# Mutating a minibinder against Lmo2690

The target is the bacterial protein Lmo2690.

Target sequence: MITNESIMDATLCMMAKHGIKGSTTRQLAEAAGINEATIFKKFKSKDNLIHMTLEVQFESMKAEINQFFDKDFESAKVFLRQASQFISDIYEKYRDFMVISVREMGSKDMEFIDPSIVEYLYERVNEKVKEMVPSKNSAQEADAISLILNSVILLIMVEKVRDDIYKRPPTITTTADSLADVLLKLLK

Starting binder sequence: SEFDDKRDDLVFDFFKAMFAMQLIALALFAFGVSEETIRKLYDDVLEYHLEKMKEYVSEDRRERLKKFWEKYKRRAFDFYRRNPDSLRLKFN

Modelled complex:
Amino acid sequence: MITNESIMDATLCMMAKHGIKGSTTRQLAEAAGINEATIFKKFKSKDNLIHMTLEVQFESMKAEINQFFDKDFESAKVFLRQASQFISDIYEKYRDFMVISVREMGSKDMEFIDPSIVEYLYERVNEKVKEMVPSKNSAQEADAISLILNSVILLIMVEKVRDDIYKRPPTITTTADSLADVLLKLLK
Amino acid sequence: SEFDDKRDDLVFDFFKAMFAMQLIALALFAFGVSEETIRKLYDDVLEYHLEKMKEYVSEDRRERLKKFWEKYKRRAFDFYRRNPDSLRLKFN
Repeated sequence: MITNESIMDATLCMMAKHGIKGSTTRQLAEAAGINEATIFKKFKSKDNLIHMTLEVQFESMKAEINQFFDKDFESAKVFLRQASQFISDIYEKYRDFMVISVREMGSKDMEFIDPSIVEYLYERVNEKVKEMVPSKNSAQEADAISLILNSVILLIMVEKVRDDIYKRPPTITTTADSLADVLLKLLK
Repeated sequence: SEFDDKRDDLVFDFFKAMFAMQLIALALFAFGVSEETIRKLYDDVLEYHLEKMKEYVSEDRRERLKKFWEKYKRRAFDFYRRNPDSLRLKFN
């Protein structure tokens, strides 16, 4: 039995490959293994299928970001090592959604997602860094570390998306452990 | 298509510049470059990218991308005004 989730998964894949509006209803139906009538019956329109597909991905990814950042960490060192691995893992799990989110940022089709997943991640990193760095006499360090960490994470994600779209070897080869080691020196 | 590929490349370059400018501004502040000079750099880089996107990205989309740029620019200058001494924190 073909589920709404299976249809949305196929739709997501097609949007990552061809852009949000890059596929016809017939092409989406073919990718999902159904006919066009089934799309209209279950989703009412191509636009509604696209909207729901993106919304489910956004809410699912946001929930995983929350689960990670709501944790208590033994130390800043533990946090940075686990965060480096988390960023890699969550990109891989939501690869198609990340490709769409970066490629189509600013498009009208993405307007209903507010804040963007990029902005959501930025704010959660900022909040956790400020929590983990002692507040007295080091609030300035927390701000600087947050700015640096966020900028590096987002640059890495943009390069990963670009590498994925052009199907080329990773531009960035720095391991999560190596990055964490460098960043820990900023925490003294 | 080649048009779509070019559009996507220009948008990717814009976002790379947006995030890189936060790191560049931090370094320039640390070296004592004036706020006025750093603001001009931000504005010049934005103008460069908006002009390159003009033939490939709709006016409406460019305005929404400009809003993202202004948000990250504001974050950088709010940070520096709140934390003038933290600009002396350097990698050791």

All structures and effects on binding here are computed rather than measured, reflecting how a structure prediction model rates the interface.

## Contacts along helices 1 and 3

Problem: Binder Asp9 forms a salt bridge with target Arg162 and a hydrogen bond to Tyr166, while binder Arg82 pairs with target Asp143 near Lys130. What does Asp9His + Arg82Gln do?

Solution: The mutant is predicted to be neutral, so the start remains the working design. His9 still bonds to target Tyr166, and Gln82 only grazes Gln140 and Asp143. Neither salt bridge appears essential.

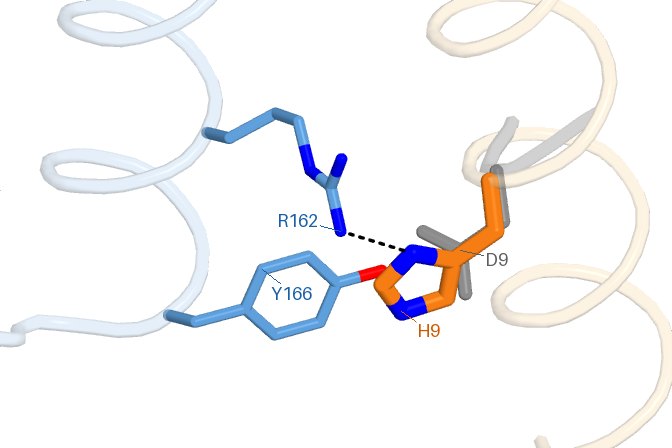
Asp9His beside target Arg162 and Tyr166, with the old side chain gray, the new one orange and target residues blue. Throughout, dashed lines are the polar contacts of just the one model drawn; a bond that most other predictions lack is treated as absent in the text.

Problem: Phe19, on binder helix 1, rests against target Leu154, Leu155 and Val158. How does Phe19Ile fare?

Solution: It is about level by the score and is set aside. Ile19 keeps both leucines and trades Val158 for Ser151, suggesting that this hydrophobic patch does not require a ring.

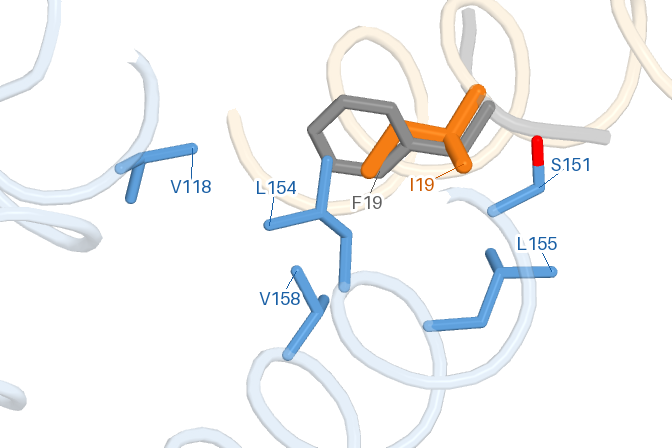
Phe19Ile with target Ser151, Leu154, Leu155 and Val158.

Problem: Binder Gln22 touches target Leu147. Binder Arg64 bonds to the target's Gly106 backbone, contacts Lys108 and pairs with Glu111. What follows from Gln22Met + Arg64Tyr?

Solution: The predicted effect is neutral, leaving the working design unchanged. Met22 meets target Tyr122 and Leu147, and Tyr64 meets Met105 and Gly106. New packing may offset the lost polar bonds.

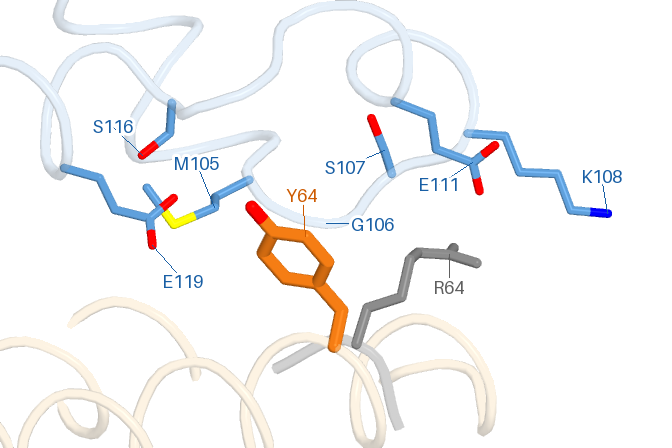
Arg64Tyr with target Met105, Gly106, Lys108 and Glu111.

## Around the target's Met105 loop

Problem: Arg61, on binder helix 3, hydrogen-bonds to the target backbone at Arg103 and Met105 and touches Glu104, Gly106 and Ser107. What does Arg61Met do?

Solution: This mutant is far inferior by the score. The model cannot place it reliably, so its contacts are unknown. Methionine's side chain cannot donate hydrogen bonds, which probably removes an anchor.

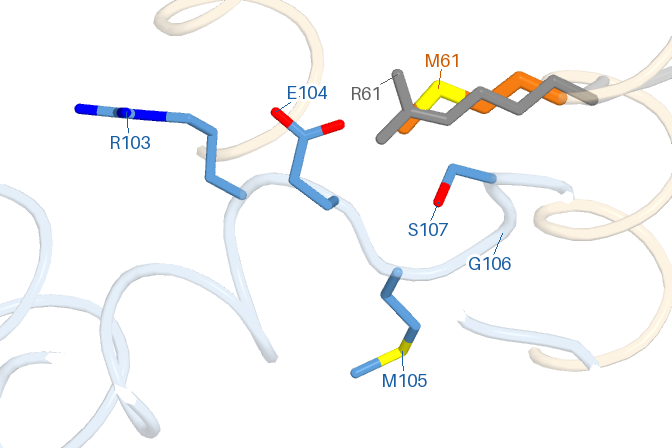
Arg61Met beside target Arg103 through Ser107.

Problem: Binder Phe68 leans on target Met105. How does Phe68Val compare?

Solution: It is predicted to be neutral and is not kept. Val68 makes no lasting target contact, so the ring's packing seems dispensable.

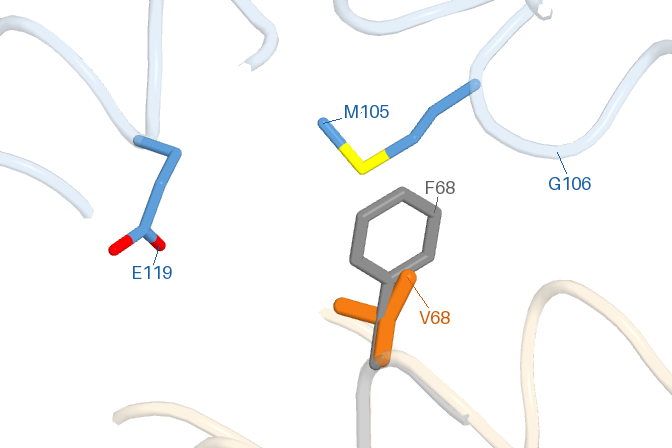
Phe68Val with target Met105, Gly106 and Glu119.

Problem: Binder Leu65 only brushes target Met105 and Gly106. What happens with Leu65Arg?

Solution: The mutation is predicted to be strongly deleterious. No dependable bound arrangement emerges. A long, charged side chain may disrupt the binder's own packing or crowd the target loop.

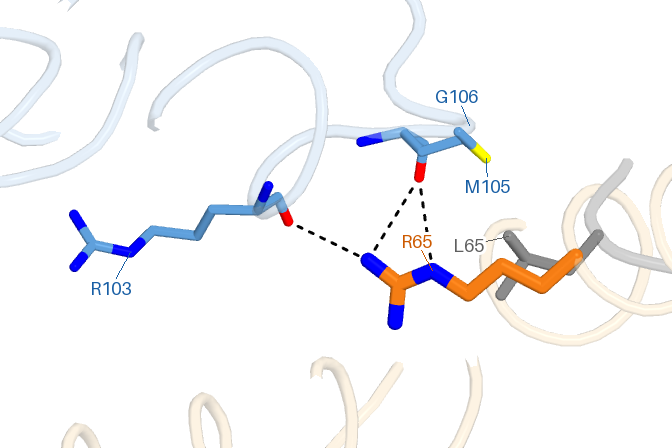
Leu65Arg near target Arg103, Met105 and Gly106.

## Across the target's helices

Problem: Phe79, on binder helix 3, lies against target Asp143, Ala144 and Leu147. What does Phe79Val do?

Solution: The mutant is superior by the score and becomes the working design. Val79 retains Asp143 and Ala144 and adds a backbone hydrogen bond with target Gln140, although binder Asn83 loses its bond to Asp143. The smaller side chain may let the helices settle together more comfortably.

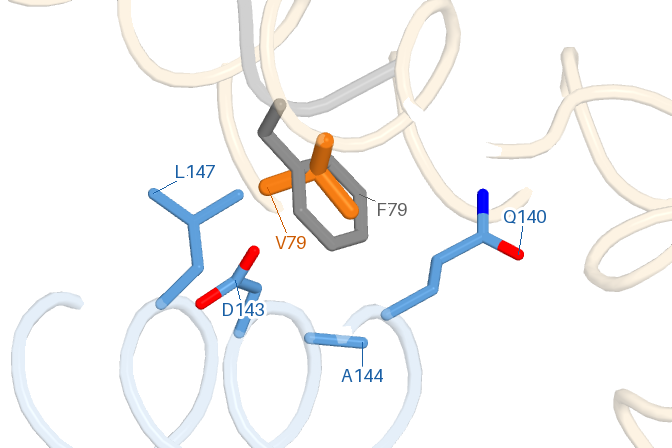
Phe79Val with target Gln140, Asp143, Ala144 and Leu147.

Problem: Binder Leu26 touches target Leu147 and Ile148, while binder Tyr72 bonds to target Glu119 and rests on Tyr122. How does Leu26Arg + Tyr72Phe fare?

Solution: By the score, it is far inferior. Arg26 loses Ile148, and Phe72 loses the hydrogen bond while reaching target Leu154. Charge on a hydrophobic patch is a plausible cause, though this pair alone cannot assign blame.

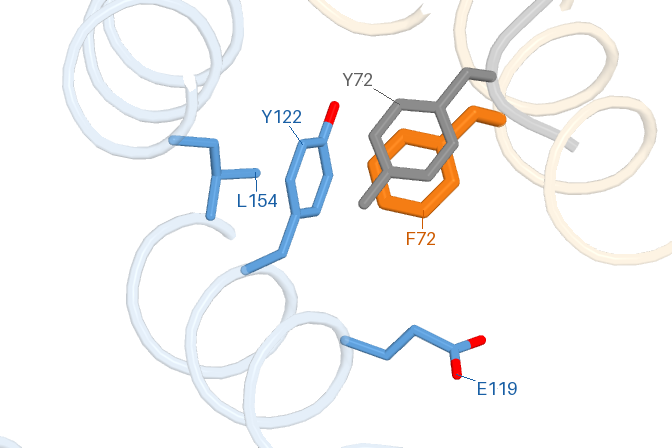
Tyr72Phe with target Glu119, Tyr122 and Leu154.

Problem: Binder Phe12 nestles among target Val102, Arg103, Val158, Val161, Arg162 and Ile165. Phe91, on binder helix 4, has no regular target partner. What does Phe12Tyr + Phe91Arg do?

Solution: A strongly deleterious effect is predicted. Tyr12 retains only Arg162, and Arg91 finds no lasting partner. The hydroxyl may suit the largely nonpolar pocket poorly, or Arg91 may unsettle the binder's fold.

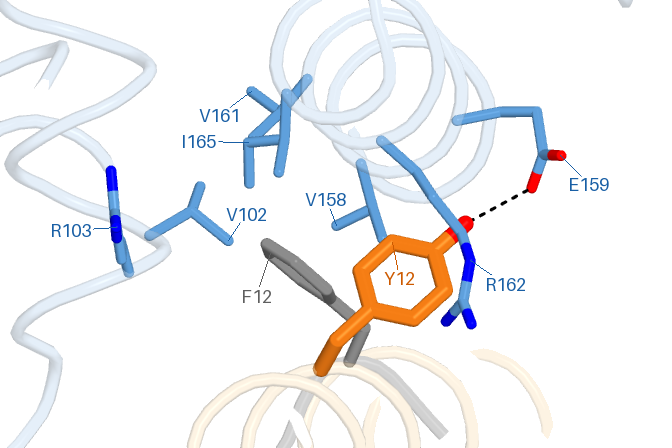
Phe12Tyr with target Val102, Val158, Val161, Arg162 and Ile165.

Problem: Binder Gln22 now hydrogen-bonds to target Ser151 besides touching Leu147. How does Gln22Val compare?

Solution: It is inferior by the score. Val22 touches both residues without the hydrogen bond, and binder Tyr72 loses target Glu119. The branched side chain may shift how the helices meet, and the missing Ser151 bond need not be the cause.

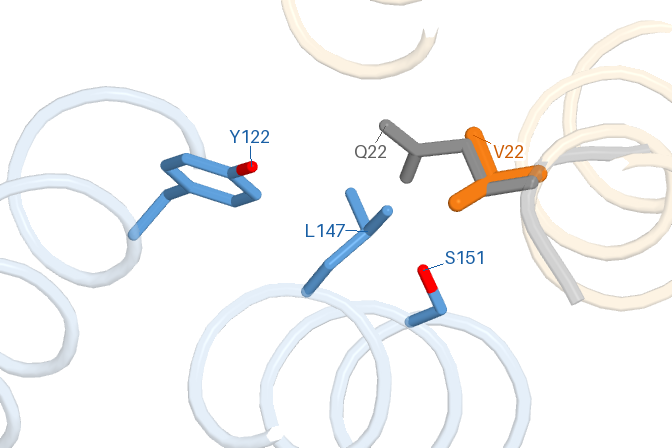
Gln22Val with target Tyr122, Leu147 and Ser151.

Problem: Binder Arg64 bonds to target Gly106 and pairs with Glu111. Binder Arg82 pairs with target Asp143 and touches Ala139 and Gln140. What follows from Arg64Val + Arg82Tyr?

Solution: The pair is predicted to be strongly deleterious. Val64 merely touches Gly106, and Tyr82 has no consistent partner. Each arginine is replaced in an earlier neutral mutant, so the cost may come from losing both or from these particular replacements.

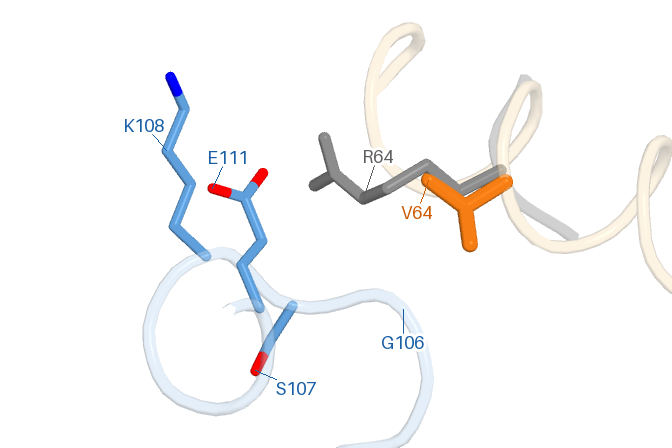
Arg64Val with target Gly106, Ser107, Lys108 and Glu111.

## Helix 1 and its surroundings

Problem: Binder Asp9 engages target Arg162 and Tyr166, and binder Phe12 fills the neighboring pocket around target Val158 and Val161. What does Asp9Glu + Phe12Leu do?

Solution: It is predicted to be beneficial, and both mutations join the working design. Glu9 only skims Arg162 and Tyr166, while Leu12 contacts Val158 and Arg162. Binder Phe15 gains target Val102, Val118 and Leu154, so repacking nearby may explain the result. Neither mutation can be credited alone.

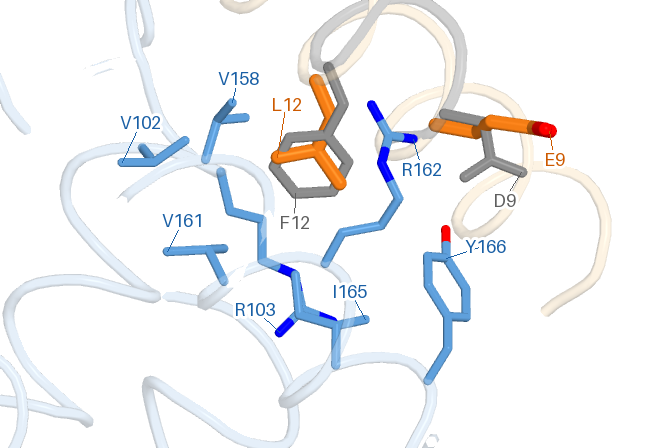
Asp9Glu + Phe12Leu with target Val158, Val161, Arg162 and Tyr166.

Problem: Binder Asp8 lies against target Arg103 in a salt bridge. How does Asp8Glu fare?

Solution: The mutant is far inferior by the score. Glu8 keeps the same contacts, so these do not explain the drop. Binder Leu12 and Lys16 both lose target Val158, hinting that the longer side chain displaces helix 1.

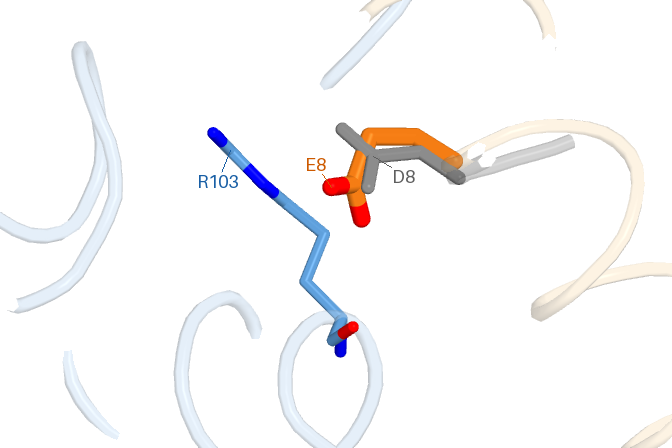
Asp8Glu beside target Arg103.

Problem: Binder Phe15 contacts target Val102, Met105, Val118, Leu154 and Val158, and binder Ser86 touches target Gln140. What happens with Phe15Ile + Ser86Tyr?

Solution: The prediction is neutral, and neither mutation is kept. Ile15 retains only Val102 and Met105, while Tyr86 adds target Glu141. The changes may offset each other, or both may matter little.

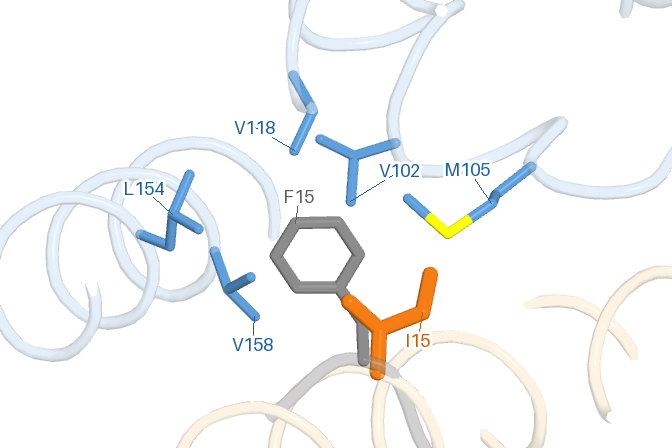
Phe15Ile with target Val102, Met105, Val118, Leu154 and Val158.

Problem: Binder Tyr72 now rests only on target Tyr122. What does Tyr72Phe do alone?

Solution: It roughly ties by the score and is not adopted. Phe72 touches target Glu119 and Tyr122, so the ring seems sufficient. This points to Leu26Arg as the liability in the earlier pair, although the working design differs.

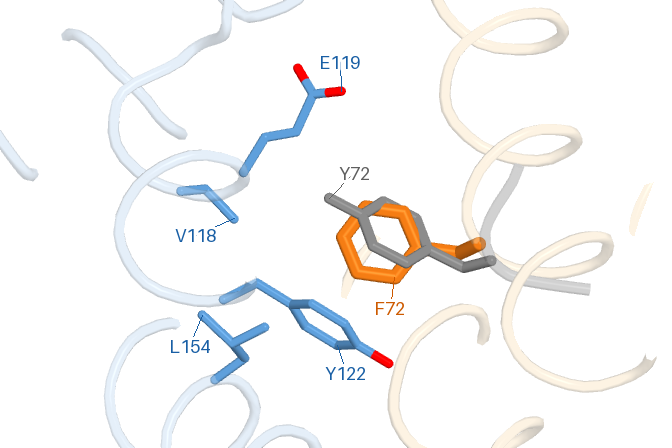
Tyr72Phe with target Val118, Glu119, Tyr122 and Leu154.

Problem: Binder Leu26 sits on target Leu147 and Ile148. How does Leu26Phe compare?

Solution: It is predicted to be deleterious. Phe26 adds target Ala144, but binder Leu12 loses target Val158 and binder Phe19 loses target Ser151. The bulkier ring may compromise packing further along the helix.

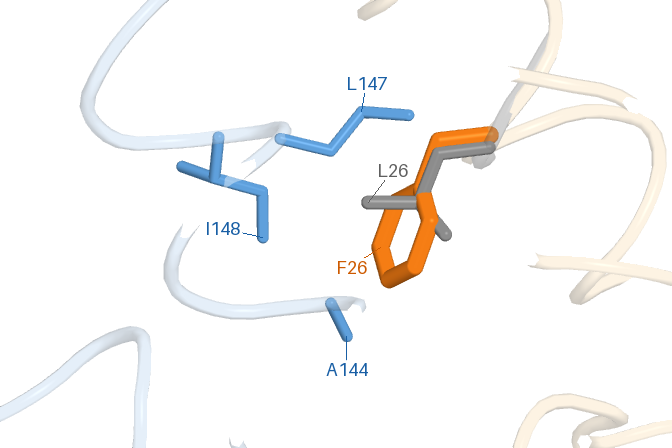
Leu26Phe with target Ala144, Leu147 and Ile148.

Problem: Binder Met18 touches target Met105, while binder Gln22 bonds to target Tyr122 and Ser151 and contacts Leu147. What follows from Met18Val + Gln22Pro?

Solution: The mutant is predicted to be neutral, so the working design stands. Val18 loses regular contact, and Pro22 keeps only Leu147. Proline usually strains a helix, but new contacts may compensate: binder Phe19 reaches target Val118 and bonds with Ser151, and binder Ala20 meets target Leu155.

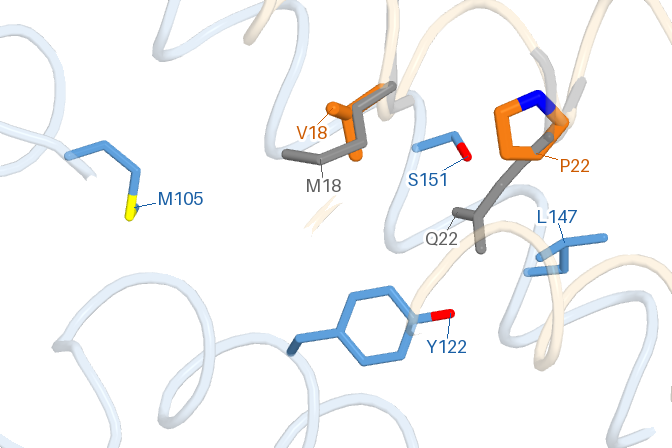
Met18Val + Gln22Pro with target Met105, Tyr122, Leu147 and Ser151.

Problem: Asp5, early in binder helix 1, scarcely reaches target Tyr166. What does Asp5Tyr do?

Solution: Superior by the score, this mutant becomes the working design. Tyr5 packs against Tyr166, and both it and binder Glu9 form backbone hydrogen bonds with that residue. Aromatic packing at this edge plausibly outweighs the lost salt bridge between binder Asp8 and target Arg103.

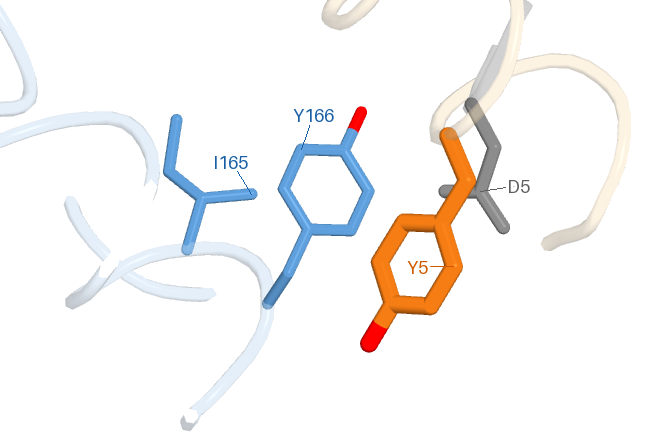
Asp5Tyr with target Ile165 and Tyr166.

## The whole interface

The best design carries Asp5Tyr + Asp9Glu + Phe12Leu + Phe79Val. It is far superior to the start by the score, and its interface is predicted with confidence.

Final sequence: SEFDYKRDELVLDFFKAMFAMQLIALALFAFGVSEETIRKLYDDVLEYHLEKMKEYVSEDRRERLKKFWEKYKRRAFDVYRRNPDSLRLKFN

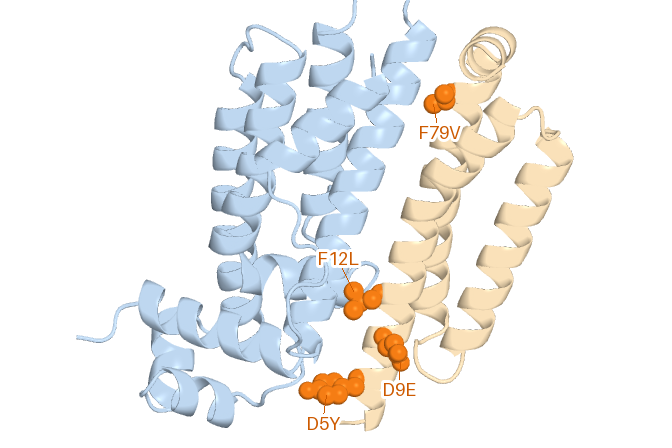
The final complex, with the target pale blue, the binder pale orange and side chains that differ from the start as orange spheres.

On binder helix 1, the predictions favor an aromatic residue at position 5 against target Tyr166, a short aspartate at 8, and leucine at 12 together with glutamate at 9. Hydrophobic residues at 15 and 19, whether phenylalanine or isoleucine, and leucine at 26 cover the target's nonpolar surface.

On binder helix 3, they favor Arg61 bonding to the backbone around target Met105, leucine at 65, a ring at 72 against target Tyr122, and a compact valine at 79.

They argue against methionine at 61, arginine at 65, glutamate at 8, valine at 22, and extra bulk or probably charge at 26. Phe12Tyr + Phe91Arg and Arg64Val + Arg82Tyr are also disfavored as pairs. Overall, predicted binding to this target seems to depend more on how well each side chain fits than on how much it touches.